The binder covered a surface of the Holliday junction resolvase RusA made up of an N-terminal helix, the loops on either side of it, and a neighbouring patch that reaches the C-terminus. The binder itself was an 89-residue helical miniprotein. All structures and binding outcomes here were predicted by computer, and none was measured.

Target sequence: MTERMSAKQYREQFVEPLAVDRARLTLTAMPPSANGLRKSFIKEGKVFSVKSDEYSGWRKAAVSEIQSQGAGRIVGPYFLFVTAQRHWRSKRARDIDNILKPISDALVKAGIVEDDCLAEWVSARWADDLGGHAVVIDVEVCS

Starting binder: SLNDRRWKQLRYRARYTLKLARSVLRGAKKNPQYKDAIEELLKEIQAAIDKIKRNAKKLKLSKKQKKFLKKTIKNIRKTMKKIRKILAQ

Predicted structure:
């Protein structure tokens, strides 16, 4: 008995994504600042550091959102370009480079790239109008 | 160097194509009823092999690098043969 299912639907449900040469991904939530990625506490006189609840929550949502976009997999060395919406739900200034680590972590966790050590070029910029997105991510194989 | 980066890309592409082929085999074992989708994925794997071979011709590869690609492609083709066997059932 043969059930009809597109190759795309089958890939999304049962197999690894196809390799693609480029992907554009969007996010609806801004990564937390670098200081908000970890928290510290003292237990039995020792200092411990763990990922914050804010970062963990953001990353889980970001990974899910990225995976829903069906972008495929960038295989091997890659270029990463991050554009972030200036003043996303806040007028507070933020350092643009502090967005990069959370984005890179999410791309690896979501299966878009294998490892962030493969990034050959990484850039980030603020934009004044990203069409309602908090972040736009462009990833492409090195050429 | 540019040659080292291009070899690295080719190496990663070959390894991933084998991973993809093995995932298609696992899917075909679990859900053999999706024959048309599985056949389309076999065409994608073959196209990936062809691209690997074309890109390899553009590089001056060492004996070790050529041996790696030959072995990896052989393993991809063995995996494809197993998938085709399931489709014939």

In the starting model, the binder's first helix ran from target P77 past D21 to V15, the following loop lay against target E3, M5 and F14, and the second helix crossed target Y10 and R11. Each design was made from the best design so far and ranked against it on predicted binding. Residues below belong to the binder unless marked as the target's.

The first design combined Q9Y, Y16I and Q33V, and ranked far lower. Q9 and Y16, on the first helix, had hydrogen-bonded to the backbone of target C142 and P17 respectively, while Q33 in the loop lay against target E3. The variant could not be placed reliably, and no single change could be blamed.

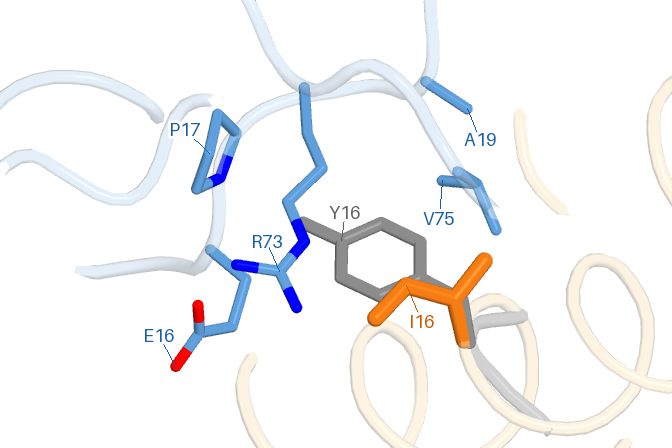
Y16I overlaid on the earlier pose near target P17, A19, R73 and V75, with the old side chain gray, the new one orange and the target blue. Here and below, any dashes link polar atoms that lie close in one sampled model; the description keeps to bonds found in a majority of the models.

Y34H, in the loop, ranked lower. Tyrosine had hydrogen-bonded to target E3 and rested against target M5, Y10 and F14. The smaller, more polar histidine kept M5 and Y10 and bonded to the E3 backbone, but it no longer reached F14, and neighbouring Q33 let go of E3.

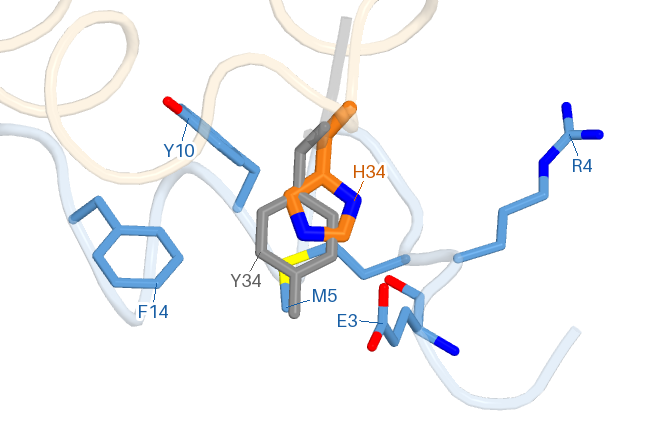
Y34H beside target E3, M5, Y10 and F14.

Q9L also ranked below the starting design. Glutamine had touched target P77 as well as bonding to the target backbone. Leucine, whose side chain cannot form hydrogen bonds, lay against target V141 and S143 instead, which suggested that nonpolar contact was a poor substitute for a polar anchor here.

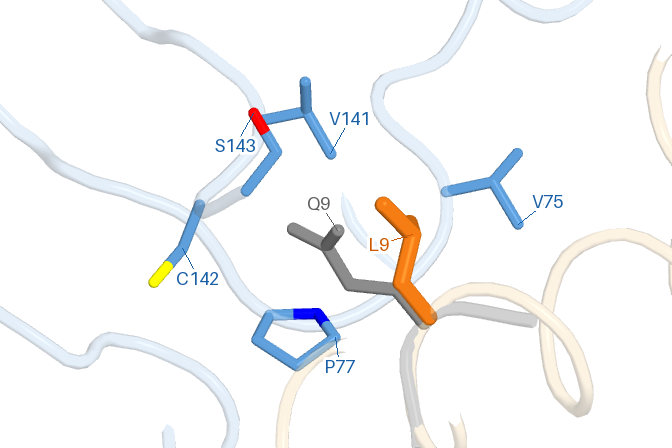
Q9L among target P77, V141, C142 and S143.

Together, Q9M, Y16Q and E40R ranked far lower. They removed the Q9 side-chain amide and the Y16 ring, and reversed a charge on the second helix beside target A7. The model gave no dependable binding position from which to separate their effects.

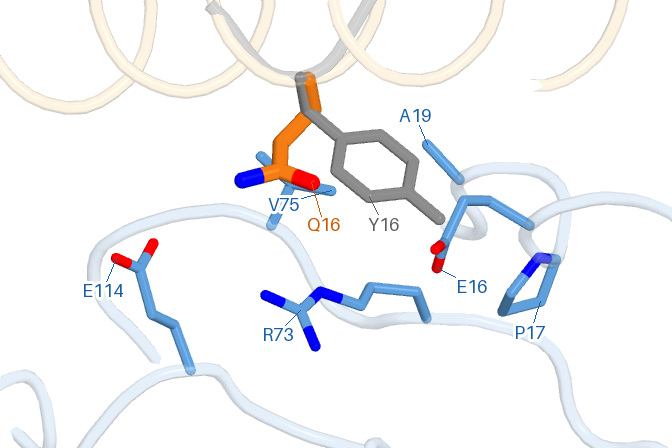
Y16Q overlaid on the earlier pose near target P17, A19, R73 and V75.

A21S left the ranking about level. Neither alanine nor serine at this first-helix position made steady contact with the target, so the added hydroxyl apparently had nothing to offer the interface. The starting design was kept.

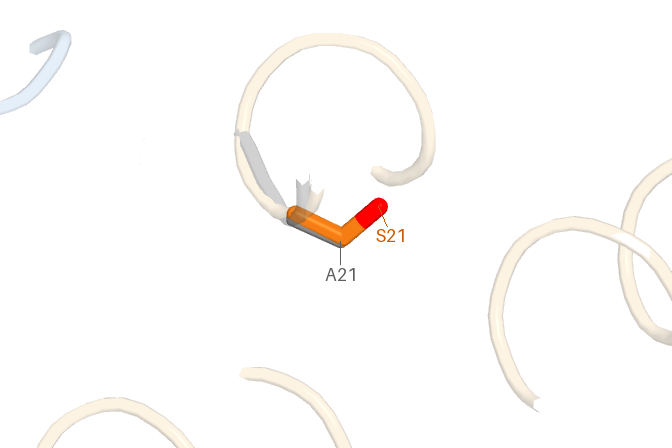
A21S, with no target residue close enough to draw.

With Y34M, the design ranked higher and became the best design so far. Methionine kept the contacts with target M5 and Y10 and gave up E3 and F14, while K30 gained contact with target F14 and N31 with target Y10. A flexible nonpolar side chain may have let the loop settle differently. Histidine had also lost F14 and the Q33 contact with target E3, so those losses alone could not explain either result.

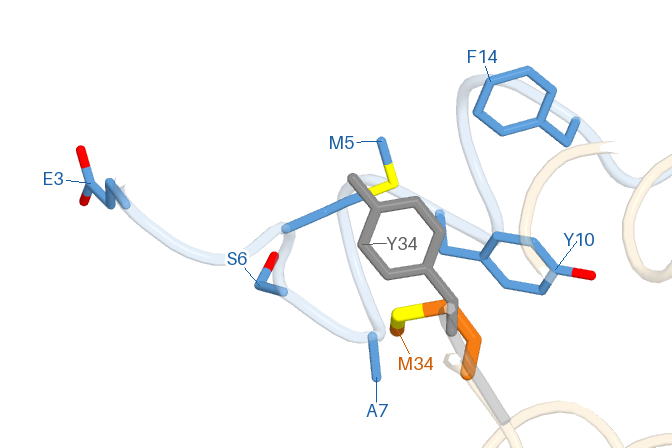
Y34M beside target E3, M5, Y10 and F14.

The combination of R13L, S23M and A28L ranked far lower, and its placement was uncertain. On the first helix, R13 had formed a salt bridge with target D21, S23 had bonded to the backbone of target E16, and the A28 backbone had bonded to target Y10. Lost polar partners or crowding by larger side chains could each have contributed.

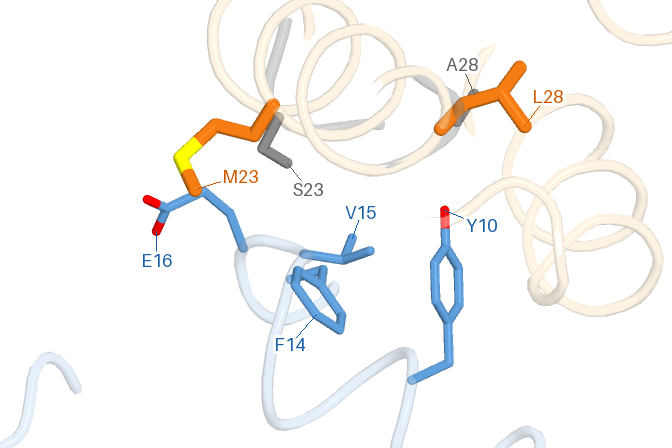
S23M and A28L overlaid on the earlier pose near target Y10, F14, V15 and E16.

Y16R alone dropped the design far down the ranking, leaving no trustworthy pose. Tyrosine had fitted against target A19, R73 and V75 while bonding to the P17 backbone. A ring tipped with a hydroxyl probably suited both jobs, whereas arginine lacked that shape and would have brought a positive charge near target R73.

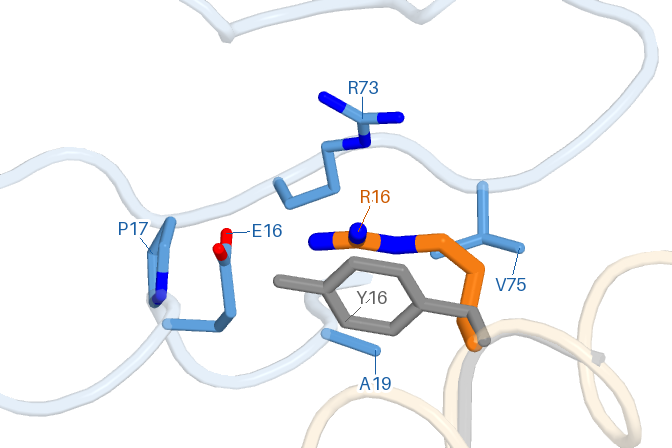
Y16R overlaid on the earlier pose near target P17, A19, R73 and V75.

Next came Q9Y, V24S and M34Y, which ranked lower. The restored tyrosine at 34 regained target E3 and F14, and position 24 only grazed the target before and after. Y9 moved to target V141 and S143, giving up glutamine's backbone hydrogen bond, which in the best design so far went to target V75. S23 also lost its hold on target E16.

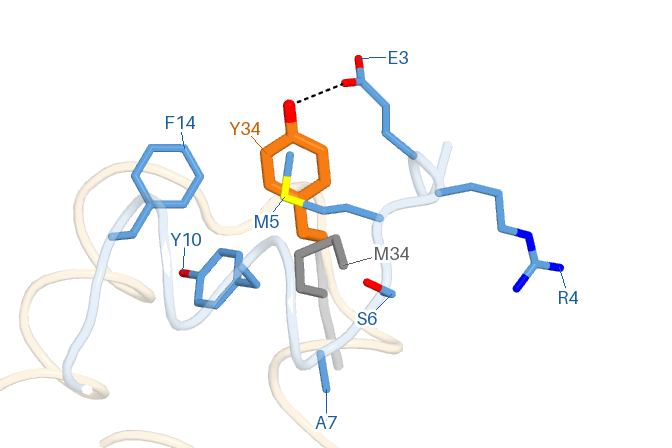
M34Y beside target E3, M5, Y10 and F14.

A design carrying R13I, M34D and A37V ranked far lower and could not be positioned with confidence. It removed the salt bridge to target D21, placed a charge where methionine had met target M5 and Y10, and enlarged a second-helix residue facing target A7 and Y10. Any of these might have been costly.

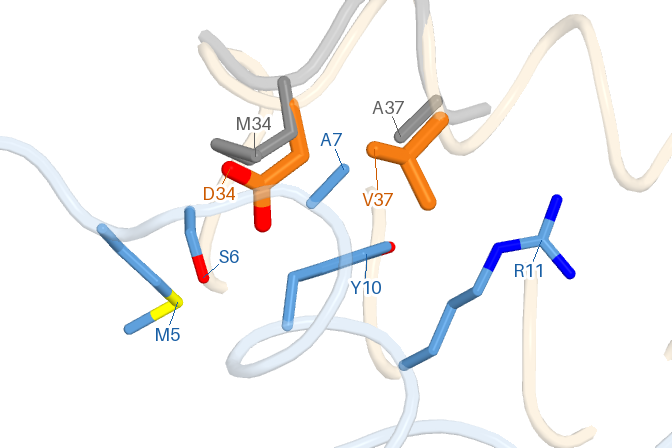
A37V and M34D overlaid on the earlier pose near target M5, A7 and Y10.

L20I, on the first helix, ranked far lower. Leucine had rested on target E16 and L18, but isoleucine only brushed target V15, E16 and P17, and neighbouring S23 lost close contact with target E16. The two side chains are the same size, so branching next to the backbone may have been the problem.

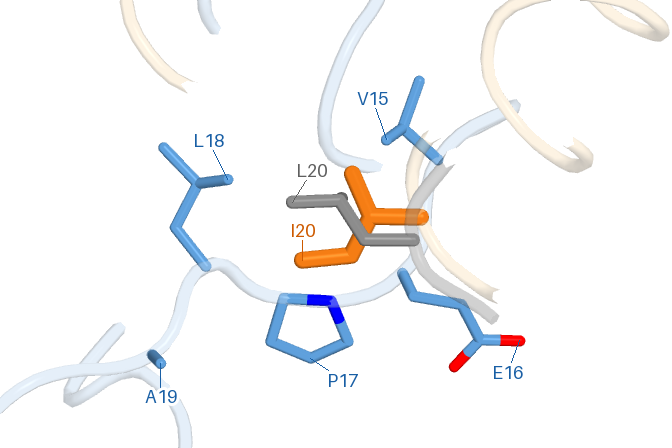
L20I beside target V15, E16, P17 and L18.

R5D, K19R and S23T together ranked far lower, with no reliable pose. R5 had paired with target E120, which aspartate would be expected to repel. The other changes were milder, keeping a positive charge near target R73 and adding a methyl group beside target V15 and E16, but their shares of the loss were unknown.

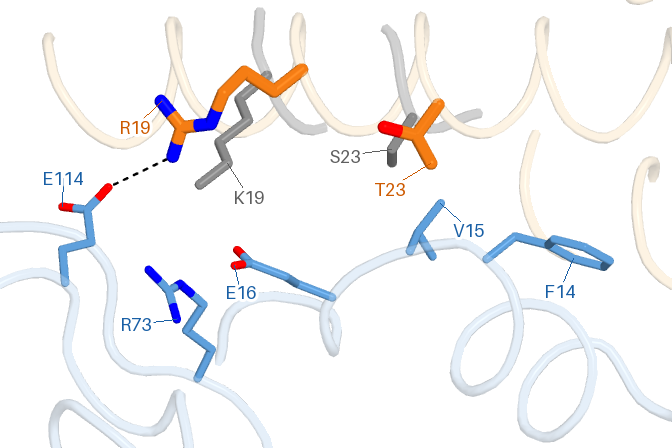
S23T and K19R near target V15, E16 and R73.

The set K8F, Q9V and M34F ranked far lower too. F8 added target L118 to its contact with P77, V9 touched target P77 without a hydrogen bond, and F34 reached target E3 and F14. However, the binder shifted, R13 parted from target D21, and Y16 left target P17 and A19. The extra nonpolar contact apparently did not make up for the displaced anchors.

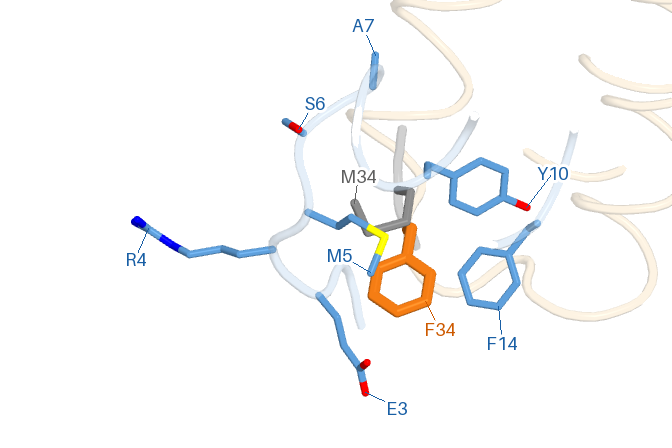
M34F beside target E3, M5, Y10 and F14.

On its own, Q9Y ranked lower. Like leucine, tyrosine traded target P77 and the backbone hydrogen bond for target V141 and S143, and R13 lost its salt bridge to target D21. This supported the idea that glutamine's amide mattered more than bulk at this position.

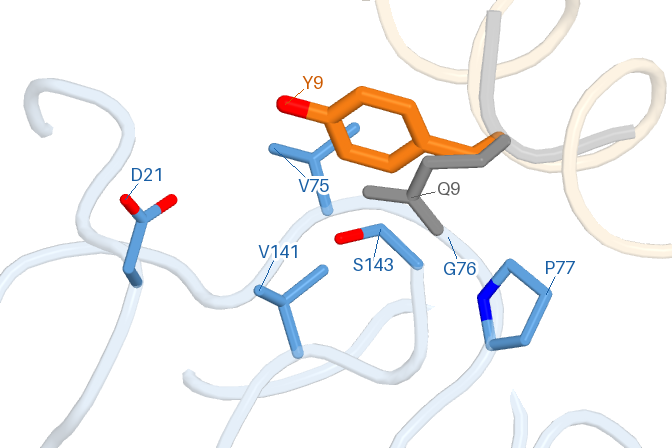
Q9Y among target V75, P77, V141 and S143.

R5K, K8R and Y16L gave a design that ranked far lower and had no clear placement. The first two preserved positive charges near target E120 and P77, while leucine removed the ring and hydroxyl at 16. That made Y16L the likeliest cause, though it was not tested alone.

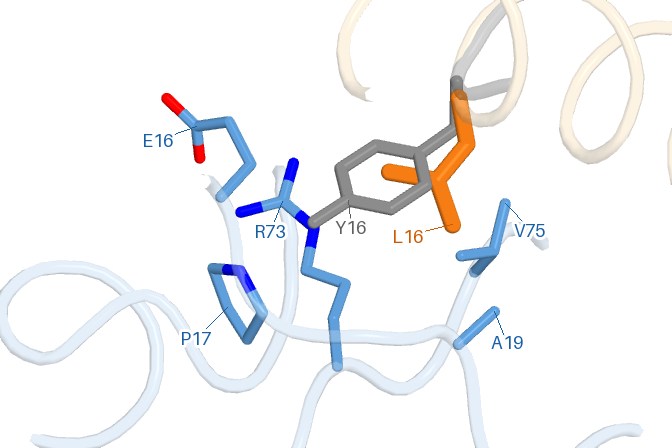
Y16L overlaid on the earlier pose near target P17, A19, R73 and V75.

Combining Q9Y, K19R and L20Y ranked lower. R19 gained a salt bridge to target E16, and Y20 hydrogen-bonded to target R11 while spreading along target V15 to L18. Meanwhile Y9 again lacked the backbone bond, and L41 lost target R11 and V15. Since Q9Y had already lowered the ranking by itself, the value of the other two changes remained open.

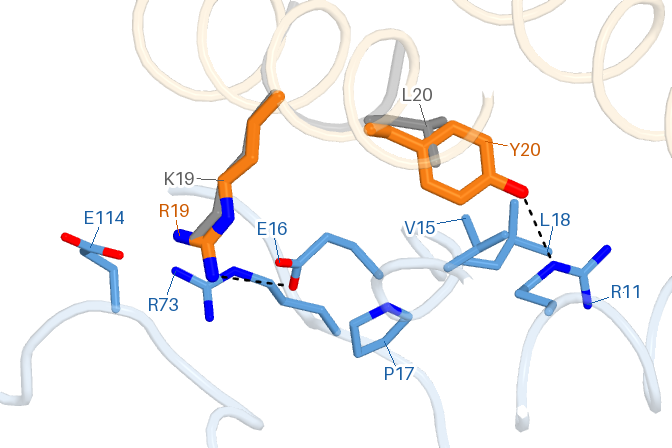
L20Y and K19R near target R11, E16, L18 and R73.

The design with L20D, M34Y and E44Q ranked higher and replaced the methionine variant as the best design so far. D20 exchanged leucine's contacts for a salt bridge with target R11. On the second helix, Q44 kept glutamate's contact with target L18 and added a hydrogen bond to the same arginine, while Y34 again reached target E3 and F14. Giving target R11 charged and polar partners was a plausible source of the gain, but none of the three changes was isolated.

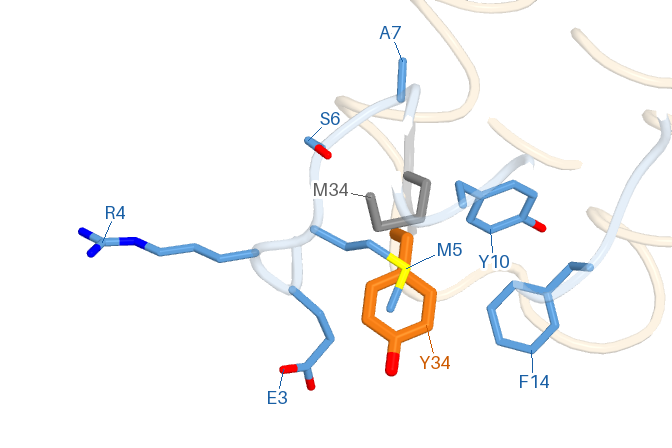
M34Y beside target E3, M5, Y10 and F14.

L41A, on the second helix, ranked lower. Leucine had lain across target A7, Y10 and R11, whereas alanine scarcely reached R11, and N31 lost its contacts with target Y10. The larger nonpolar side chain probably helped seat the binder on the target helix.

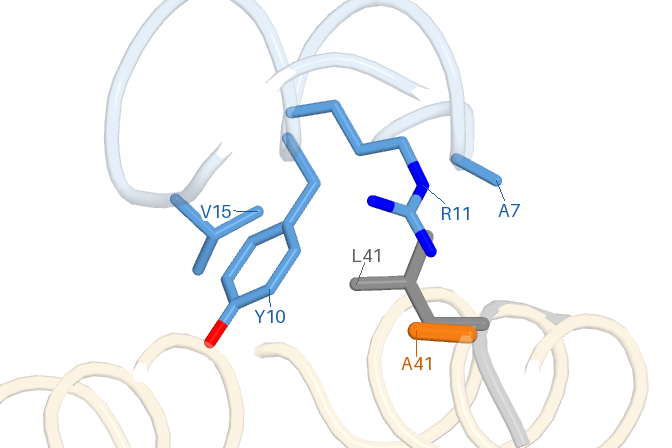
L41A facing target A7, Y10 and R11.

The best design overall was the one made with L20D, M34Y and E44Q. Because position 34 had returned to tyrosine, it differed from the start only by L20D and E44Q, and it ranked far higher than the start, with a confidently predicted interface.

Final binder: SLNDRRWKQLRYRARYTLKDARSVLRGAKKNPQYKDAIEELLKQIQAAIDKIKRNAKKLKLSKKQKKFLKKTIKNIRKTMKKIRKILAQ

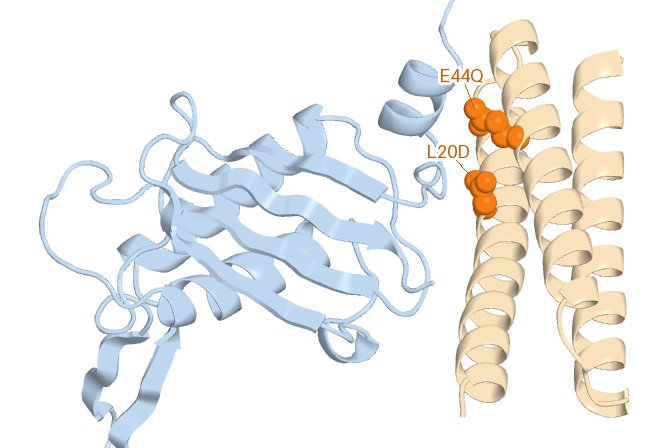
The whole final complex, with the target pale blue, the binder pale orange and the side chains that differ from the start as orange spheres.

Against this target, the predictions favored polar anchors set among close nonpolar contacts. On the first helix, that meant glutamine at 9 to bond to the target backbone and tyrosine at 16 to fit among target P17, A19, R73 and V75. R13 against target D21 and S23 against target E16 also looked worth keeping, although they were only changed in combinations. Around target R11, the favored arrangement was aspartate at 20 with glutamine at 44, alongside a leucine-sized side chain at 41. Position 34 accepted tyrosine or methionine against target M5 and Y10. The predictions argued against replacing Y16, and against leucine or tyrosine at 9, isoleucine at 20, histidine at 34 and alanine at 41.